# Designing a nanobody against a Chloroflexota glutaredoxin

The target is a glutaredoxin family protein from Chloroflexota: MPEVILYRQAACAACGPVERFLRERGVPFVSKDIGADPQALEEFVRLGYLSTPVTVIDGTPVPGFQPKRLAQLLQRAAEREGG

The starting binder is a nanobody: QVQLQESGGGLVQAGGSLRLSCAASGSGFRILAWGWYRQAPGKEREFVAGIFKSGRTTYADSVKGRFTISRDNAKNTVYLQMNSLKPEDTAVYYCAVFVKILSPSGGSGPMYDFYWGQGTQVTVSS

Folding the sequences together gives this model.
Amino acid sequence: MPEVILYRQAACAACGPVERFLRERGVPFVSKDIGADPQALEEFVRLGYLSTPVTVIDGTPVPGFQPKRLAQLLQRAAEREGG
Amino acid sequence: QVQLQESGGGLVQAGGSLRLSCAASGSGFRILAWGWYRQAPGKEREFVAGIFKSGRTTYADSVKGRFTISRDNAKNTVYLQMNSLKPEDTAVYYCAVFVKILSPSGGSGPMYDFYWGQGTQVTVSS
């Protein structure tokens, strides 16, 4: 299973779509709220993105809601496990 | 509604020092973290240093021991002291701030947001 981390915040328009995309595909993920969790904020600042969401799949960050990019990275992770 | 103004960039010989400053102005926000980032020609922007509300600091490996981030909360200003500069430190340096918005307009905007400055050029000659 790939390691999937979702950096999010409250009142984040694109965060829901990312969460739904992952849930519909049965992908487990860790949700980290950068406004509520100081450690999550420290991690996020090091990533260098301007807004939430940012989804990190096996260390590869995907800013915003990019369903084609997310699907590609999840497919690559599934192929590694199946191989 | 946050405006950032960077200063302190310039040309310096390898081994030299520069101090960058960045002041935040505006109202209706509370600062949770500051960051310095840099972008060299043809490269993606990269993290340099951060300082958080707690006072904790973090640095990219490439600058540890040479750069120091600090802040003056009374002046809403962050600093980056850059020592032992190398040609590979040449870049446009951006300050950024992560804030909590105290009275979000429109009701649908984010409660937290990032703001960036226009950047300041640092050039280190060999």

The site is a target helix carrying Leu41, Glu42, Phe44, Val45 and Arg46, with loop residues nearby, including Gln9, Ile34, Gly35 and Leu50. Numbering runs sequentially along each chain, without an antibody scheme. All structures and outcomes here are model predictions, untested by experiment. Each candidate edits the best design so far, called the current lead.

## CDR1, CDR2 and the target helix

What happens with proline in place of Ala33, aspartate in place of Phe52, asparagine in place of Thr58 and threonine in place of Tyr112? Ala33 grazes target Leu41 and Val45, Phe52 rests on Glu42 and Val45, Thr58 hydrogen-bonds to Arg46, and Tyr112 meets Gln9 and Gly35. The candidate scores far below the start, with no reliable placement on the target. Losing two aromatic rings and putting an acid near target Glu42 could both contribute.

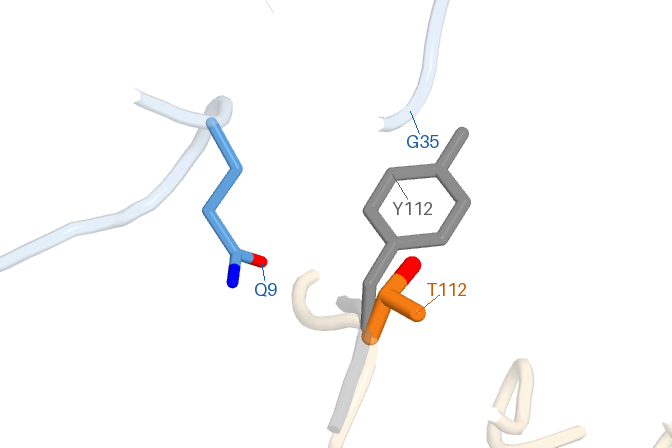
Threonine in place of Tyr112, overlaid on the earlier pose near target Gln9 and Gly35, with the old side chain gray, the new one orange and target residues blue. Each close-up shows one of several predicted models, with close polar atoms joined by dashes; the text goes by what most predictions agree on, which may be fewer bonds.

How about glutamate in place of both Arg30 and Leu32, leucine in place of Phe52 and serine in place of Thr58? The two CDR1 residues hardly engage the target, while the CDR2 pair touches its helix. Predicted binding is about the same. Leu52 lies against target Leu41 and Glu42, and Ser58 touches Glu42 while keeping the Arg46 bond. Both preserve their predecessors' basic chemistry, which may explain the tolerance.

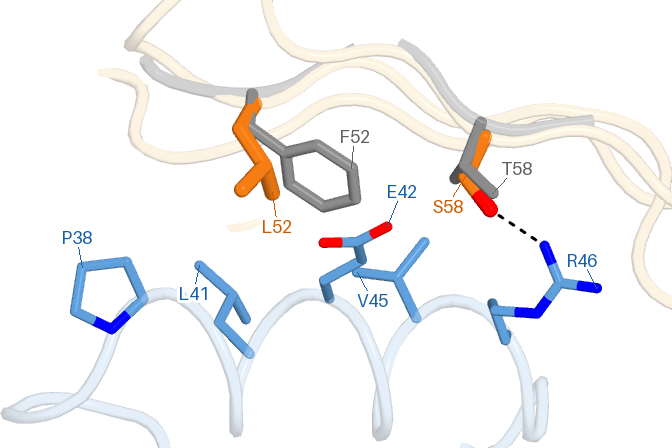
Leucine in place of Phe52 and serine in place of Thr58, near target Leu41, Glu42, Val45 and Arg46.

Next, what of glutamine in place of Trp34, isoleucine in place of both Thr57 and Thr58, and phenylalanine in place of Leu102? Only Thr58 has a steady partner, target Arg46. This candidate draws level with the start. Ile58 trades the hydrogen bond for contact with target Glu42 and Arg46. In the framework, Tyr37 loses its bond to the target's Val45 backbone and Arg45 reaches target Leu50, so gains and losses may cancel.

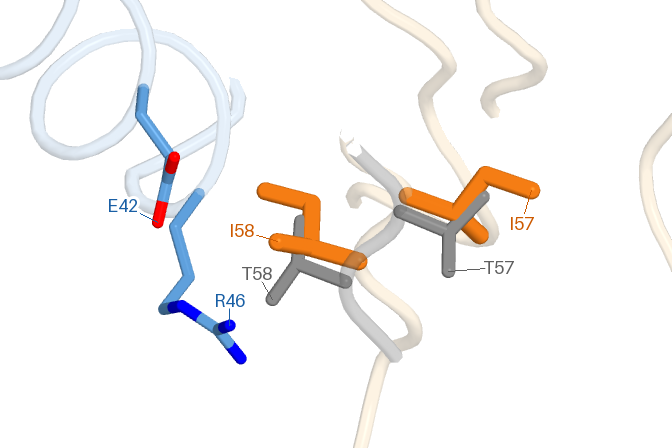
Isoleucine in place of Thr57 and Thr58, with target Glu42 and Arg46.

## CDR3 and its neighbours

What does tyrosine in place of Phe98 do? This CDR3 ring sits against target Ile34 and Leu41. Predicted binding is stronger, and the candidate becomes the current lead. Tyr98 keeps both contacts, touches target Gly35 and hydrogen-bonds to Gln9, while binder Arg45 meets target Leu50. Tyrosine probably suits this boundary between greasy and polar surface because its ring serves one side and its hydroxyl the other.

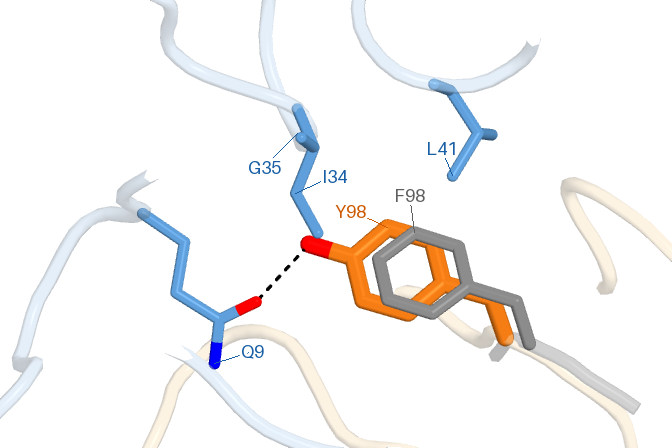
Tyrosine in place of Phe98, among target Gln9, Ile34, Gly35 and Leu41.

How does the lead respond to valine in place of Thr58, phenylalanine in place of Tyr59, leucine in place of Ala96 and lysine in place of Gly109? The first two hydrogen-bond to target Arg46, Tyr59 through its backbone; Ala96 touches Leu50 and Gly109 skims Ala11. The set is predicted to impair binding severely. Both Arg46 bonds disappear, as do the bond from Tyr112 to target Gln9 and the contact from Ala33 to Leu41. Leu96 still meets target Leu50. Such scattered losses suggest a shifted binder, though no single edit can be blamed.

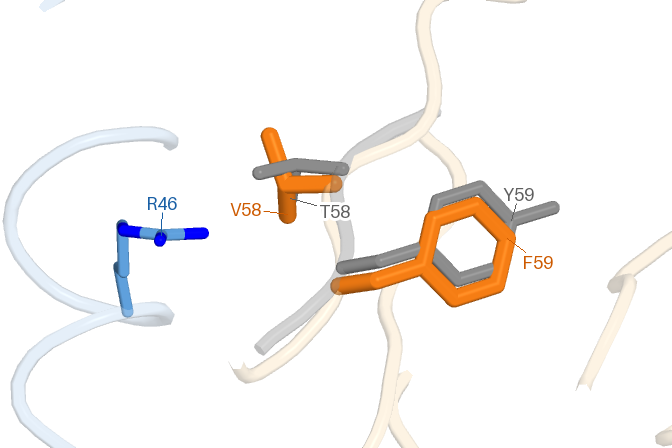
Valine in place of Thr58 and phenylalanine in place of Tyr59, beside target Arg46.

What about tyrosine in place of Phe114, whose ring nestles among target Ile34, Phe44 and Leu50? It scores below the current lead. Tyr114 keeps Phe44 and Leu50 but loses Ile34, and gains no hydrogen bond to the target. Burying a hydroxyl without a partner is costly, which may be the trouble in this hydrophobic patch.

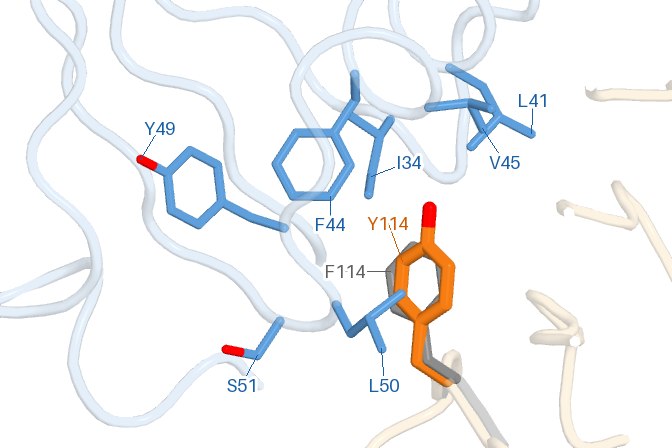
Tyrosine in place of Phe114, near target Ile34, Phe44 and Leu50.

Does glycine in place of Ser108, a CDR3 residue with no lasting target contact, matter? The prediction hardly moves. Gly108 also stays clear of the target, so the serine side chain seems dispensable.

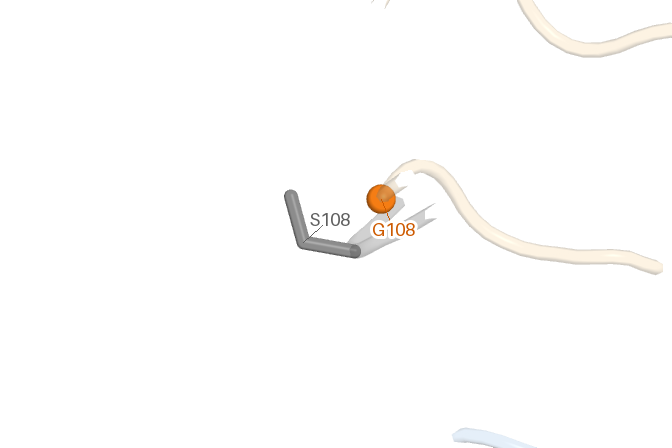
Glycine in place of Ser108, with no target residue close enough to draw.

## CDR2 and the target's Leu41 to Arg46 stretch

What follows from tryptophan in place of Phe52, leucine in place of Thr58, methionine in place of Gly109 and tyrosine in place of Phe114? In the lead, Phe52 covers target Leu41, Glu42 and Val45, Thr58 bonds to Arg46, Gly109 brushes Ala11, and Phe114 fills the patch by Phe44. Predicted binding is far weaker, and no dependable pose emerges. Tyr114 is already unfavorable alone, but the larger drop suggests other edits add to the damage.

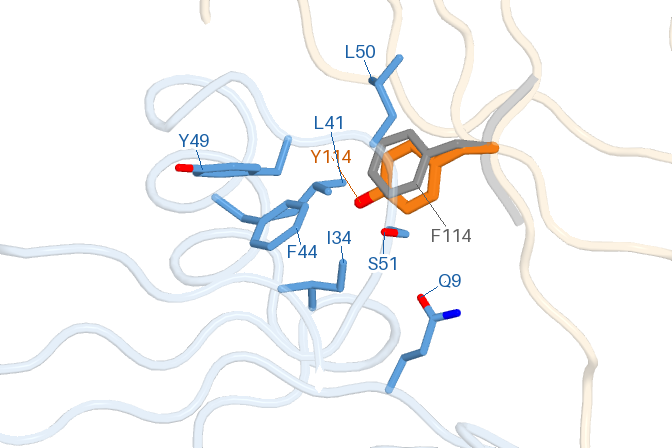
Tyrosine in place of Phe114, overlaid on the earlier pose near target Ile34, Phe44 and Leu50.

What does isoleucine in place of Thr58, the hydrogen-bond partner of target Arg46, do by itself? It scores alongside the lead. Ile58 leans against Arg46, so nonpolar contact can apparently stand in for that bond.

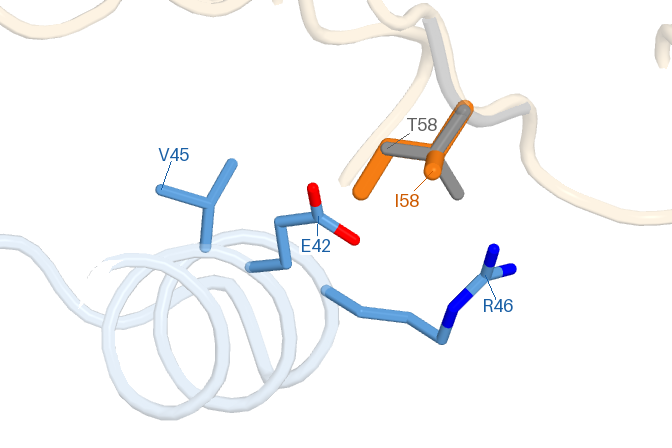
Isoleucine in place of Thr58, near target Glu42, Val45 and Arg46.

And tryptophan in place of Phe52, alone on target Leu41, Glu42 and Val45? This scores far below the lead, leaving the binder's position uncertain. The double ring may be too bulky to fit against the helix.

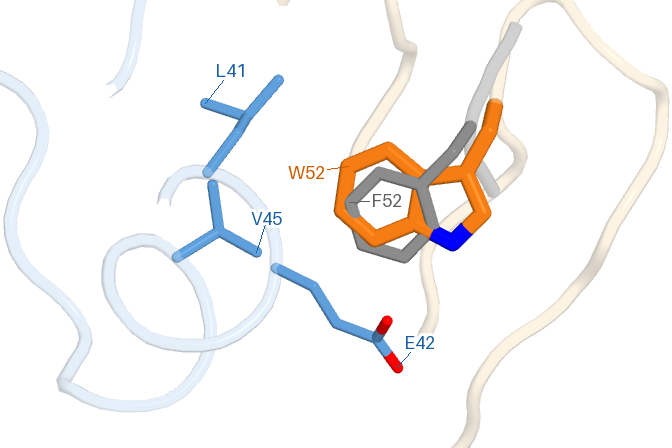
Tryptophan in place of Phe52, with target Leu41, Glu42 and Val45.

Is anything changed by serine in place of Lys53, which has no regular target partner? Predicted binding holds steady. Ser53 finds no partner either, suggesting that the positive charge contributes little.

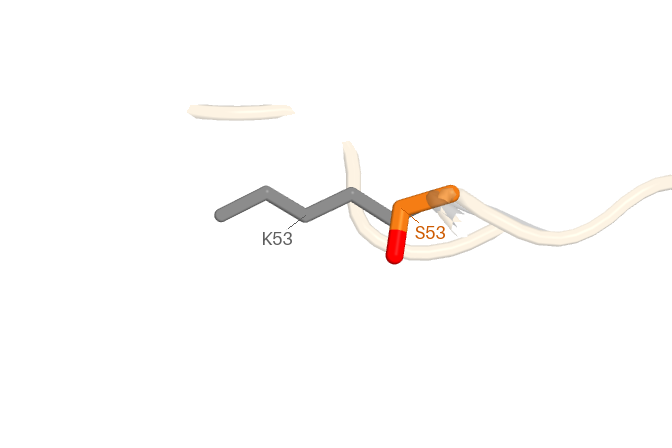
Serine in place of Lys53, with no target residue in drawing range.

How does asparagine in place of Phe52 fare against the same three helix residues? It is predicted to impair binding greatly, and the complex has no trustworthy arrangement. A short polar amide is probably poor cover for target Leu41 and Val45.

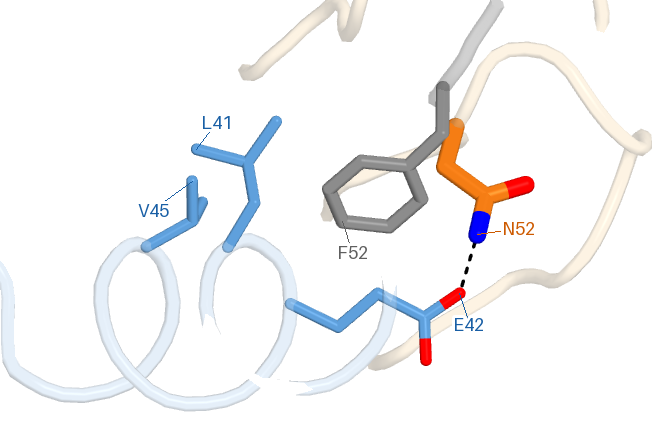
Asparagine in place of Phe52, facing target Leu41, Glu42 and Val45.

## Across the helix and the Gln9 loop

What comes of serine in place of Lys53, isoleucine in place of both Thr57 and Thr58, and phenylalanine in place of Tyr98? The first two residues are out of contact, while Thr58 bonds to target Arg46 and Tyr98 to Gln9. Predicted binding is weaker. Ile58 touches target Glu42 and Arg46; Phe98 keeps Ile34 and Leu41 but loses Gln9 and Gly35. The three CDR2 edits were tolerated earlier, so undoing the tyrosine is the likeliest cause.

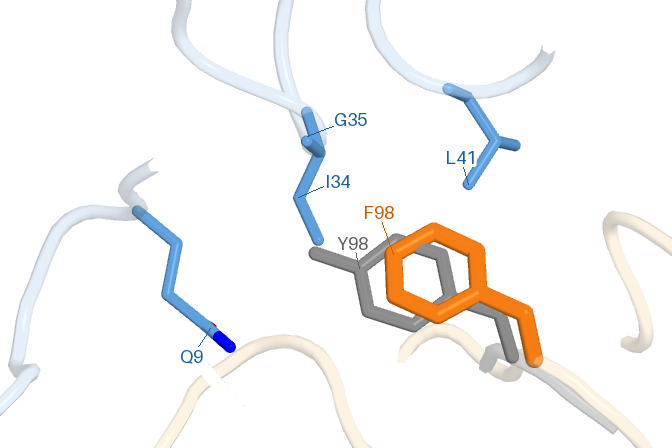
Phenylalanine in place of Tyr98, near target Gln9, Ile34, Gly35 and Leu41.

What of valine in place of Gly109, at the fringe near target Ala11? The result is essentially a tie. Val109 only brushes target Ala10 and Ala11, probably too lightly to matter.

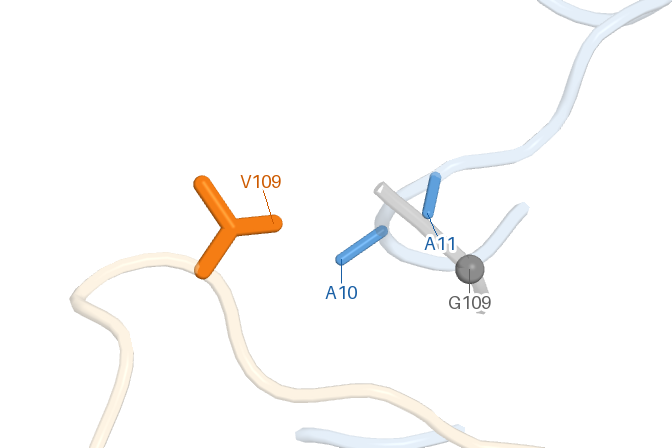
Valine in place of Gly109 by target Ala10 and Ala11, with the old binder overlaid on the new pose.

Where do aspartate in place of Leu32, tyrosine in place of Phe52, asparagine in place of Arg56 and alanine in place of Thr58 leave things? Leu32 grazes target Gly35 and Leu41, Phe52 covers the helix, Arg56 forms a salt bridge with Glu42, and Thr58 bonds to Arg46. The candidate scores far below the lead. Tyr52 hydrogen-bonds to the target's Glu42 backbone but leaves Leu41 and Val45, and both the salt bridge and the position 58 bond vanish. Those losses plausibly outweigh the new bonds, including one from Tyr112 to target Gly35.

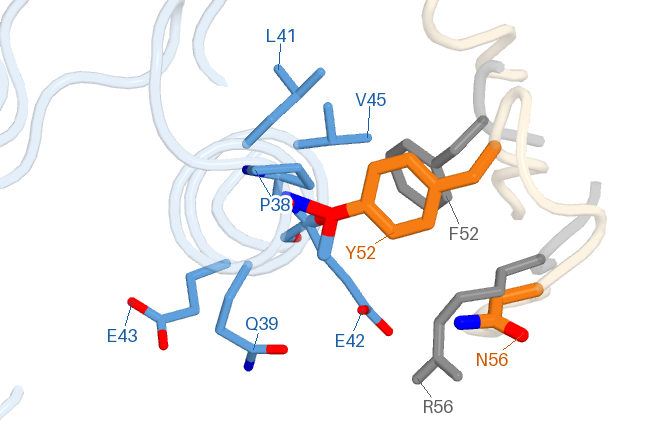
Tyrosine in place of Phe52 and asparagine in place of Arg56, near target Leu41, Glu42 and Val45.

What happens with valine in place of Tyr59, whose backbone hydrogen-bonds to target Arg46? Predicted binding is little changed. Val59 keeps that bond, consistent with an interaction that needs no ring.

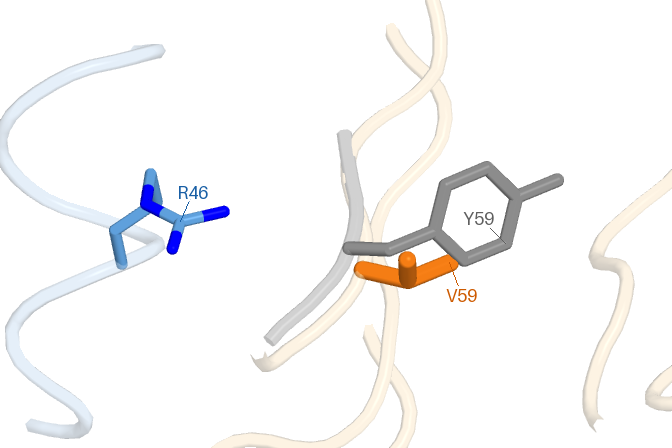
Valine in place of Tyr59, beside target Arg46.

And serine in place of Phe52, over target Leu41, Glu42 and Val45? Predicted binding is much weaker, with no convincing pose. Like asparagine, serine probably offers too little nonpolar surface, whereas leucine was tolerated in combination.

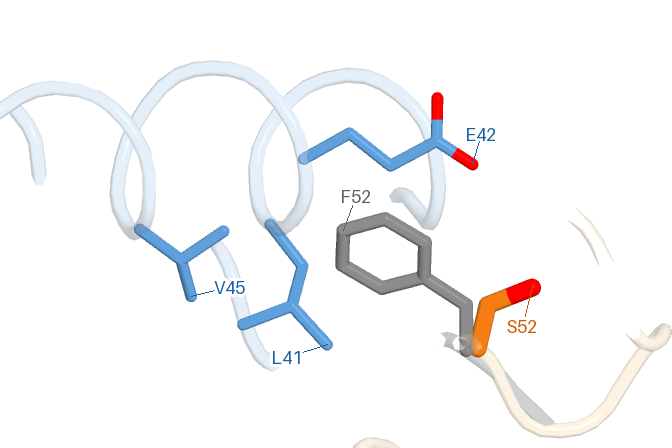
Serine in place of Phe52, with target Leu41, Glu42 and Val45.

## CDR1 and the surface around target Val45

What results from phenylalanine in place of Ala33, methionine in place of Trp34, leucine in place of Thr57 and proline in place of Gly109? Ala33 touches target Leu41 and Gly109 skims Ala11; the others have no steady contact. Together they are predicted to improve binding, and all four enter the current lead. Phe33 rests on target Val45, which binder Phe114 now reaches too, while the other three new residues stay off the target. Fuller burial of Val45 is a plausible reason, but no edit is isolated, and changes in loop shape could contribute.

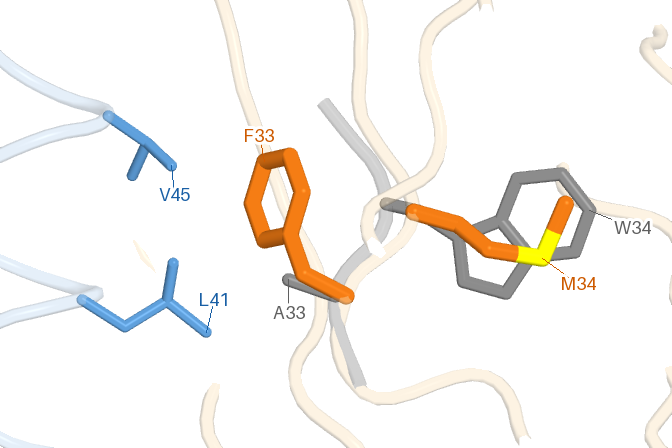
Phenylalanine in place of Ala33 and methionine in place of Trp34, near target Leu41 and Val45.

How does this lead take valine in place of Phe33, isoleucine in place of Arg56, glutamine in place of Thr58 and glutamine in place of Tyr98? The old residues engage target Val45, Glu42, Arg46 and the surface around Gln9, respectively. The candidate scores far below the lead and cannot be placed reliably. Removing two rings and a salt bridge at once may leave too little to hold it.

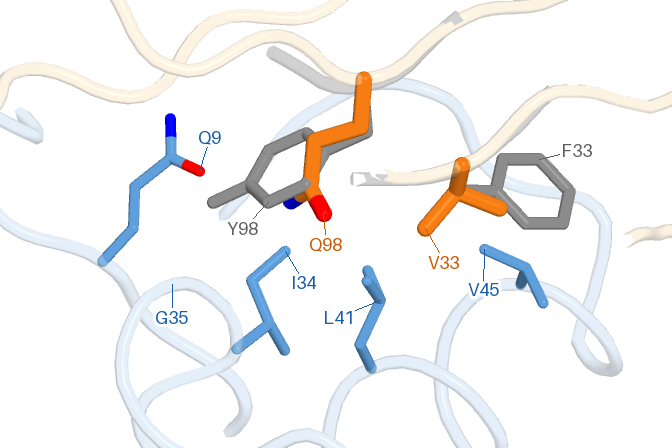
Glutamine in place of Tyr98 and valine in place of Phe33, overlaid on the earlier pose near target Gln9, Ile34, Gly35, Leu41 and Val45.

## What this target wants

The best design carries Phe33, Met34, Leu57, Tyr98 and Pro109, and scores far above the start with a confidently modelled interface: QVQLQESGGGLVQAGGSLRLSCAASGSGFRILFMGWYRQAPGKEREFVAGIFKSGRLTYADSVKGRFTISRDNAKNTVYLQMNSLKPEDTAVYYCAVYVKILSPSGGSPPMYDFYWGQGTQVTVSS

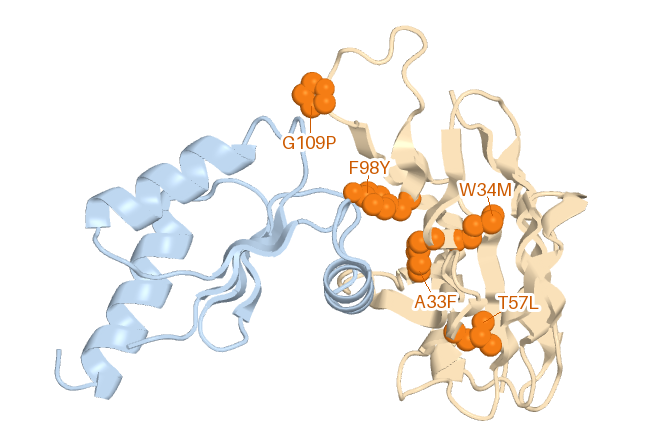
The final complex, with the target pale blue, the binder pale orange and the changed side chains as orange spheres.

The predictions favor hydrophobic cover for the target's Ile34, Leu41, Phe44, Val45 and Leu50. Binder position 52 suits phenylalanine or possibly leucine, and Phe114 does better without a hydroxyl. Phe33 joins them on target Val45, though its own contribution is unresolved. Framework Tyr37, Arg45 and Trp116, with Ala96, surround target Leu50, and binder Phe47 meets target Val45 and Arg46.

At the polar rim, the predictions favor tyrosine at 98, bonding to target Gln9 and Gly35. The lead also keeps the Arg56 salt bridge to target Glu42 and backbone bonds from Tyr59 to Arg46 and Tyr112 to Gln9. Position 58 accepts threonine or isoleucine, and positions 53, 59, 108 and 109 each tolerate a substitution. The clearest things to avoid are tryptophan or small polar residues at 52, tyrosine at 114, and stripping several helix contacts at once.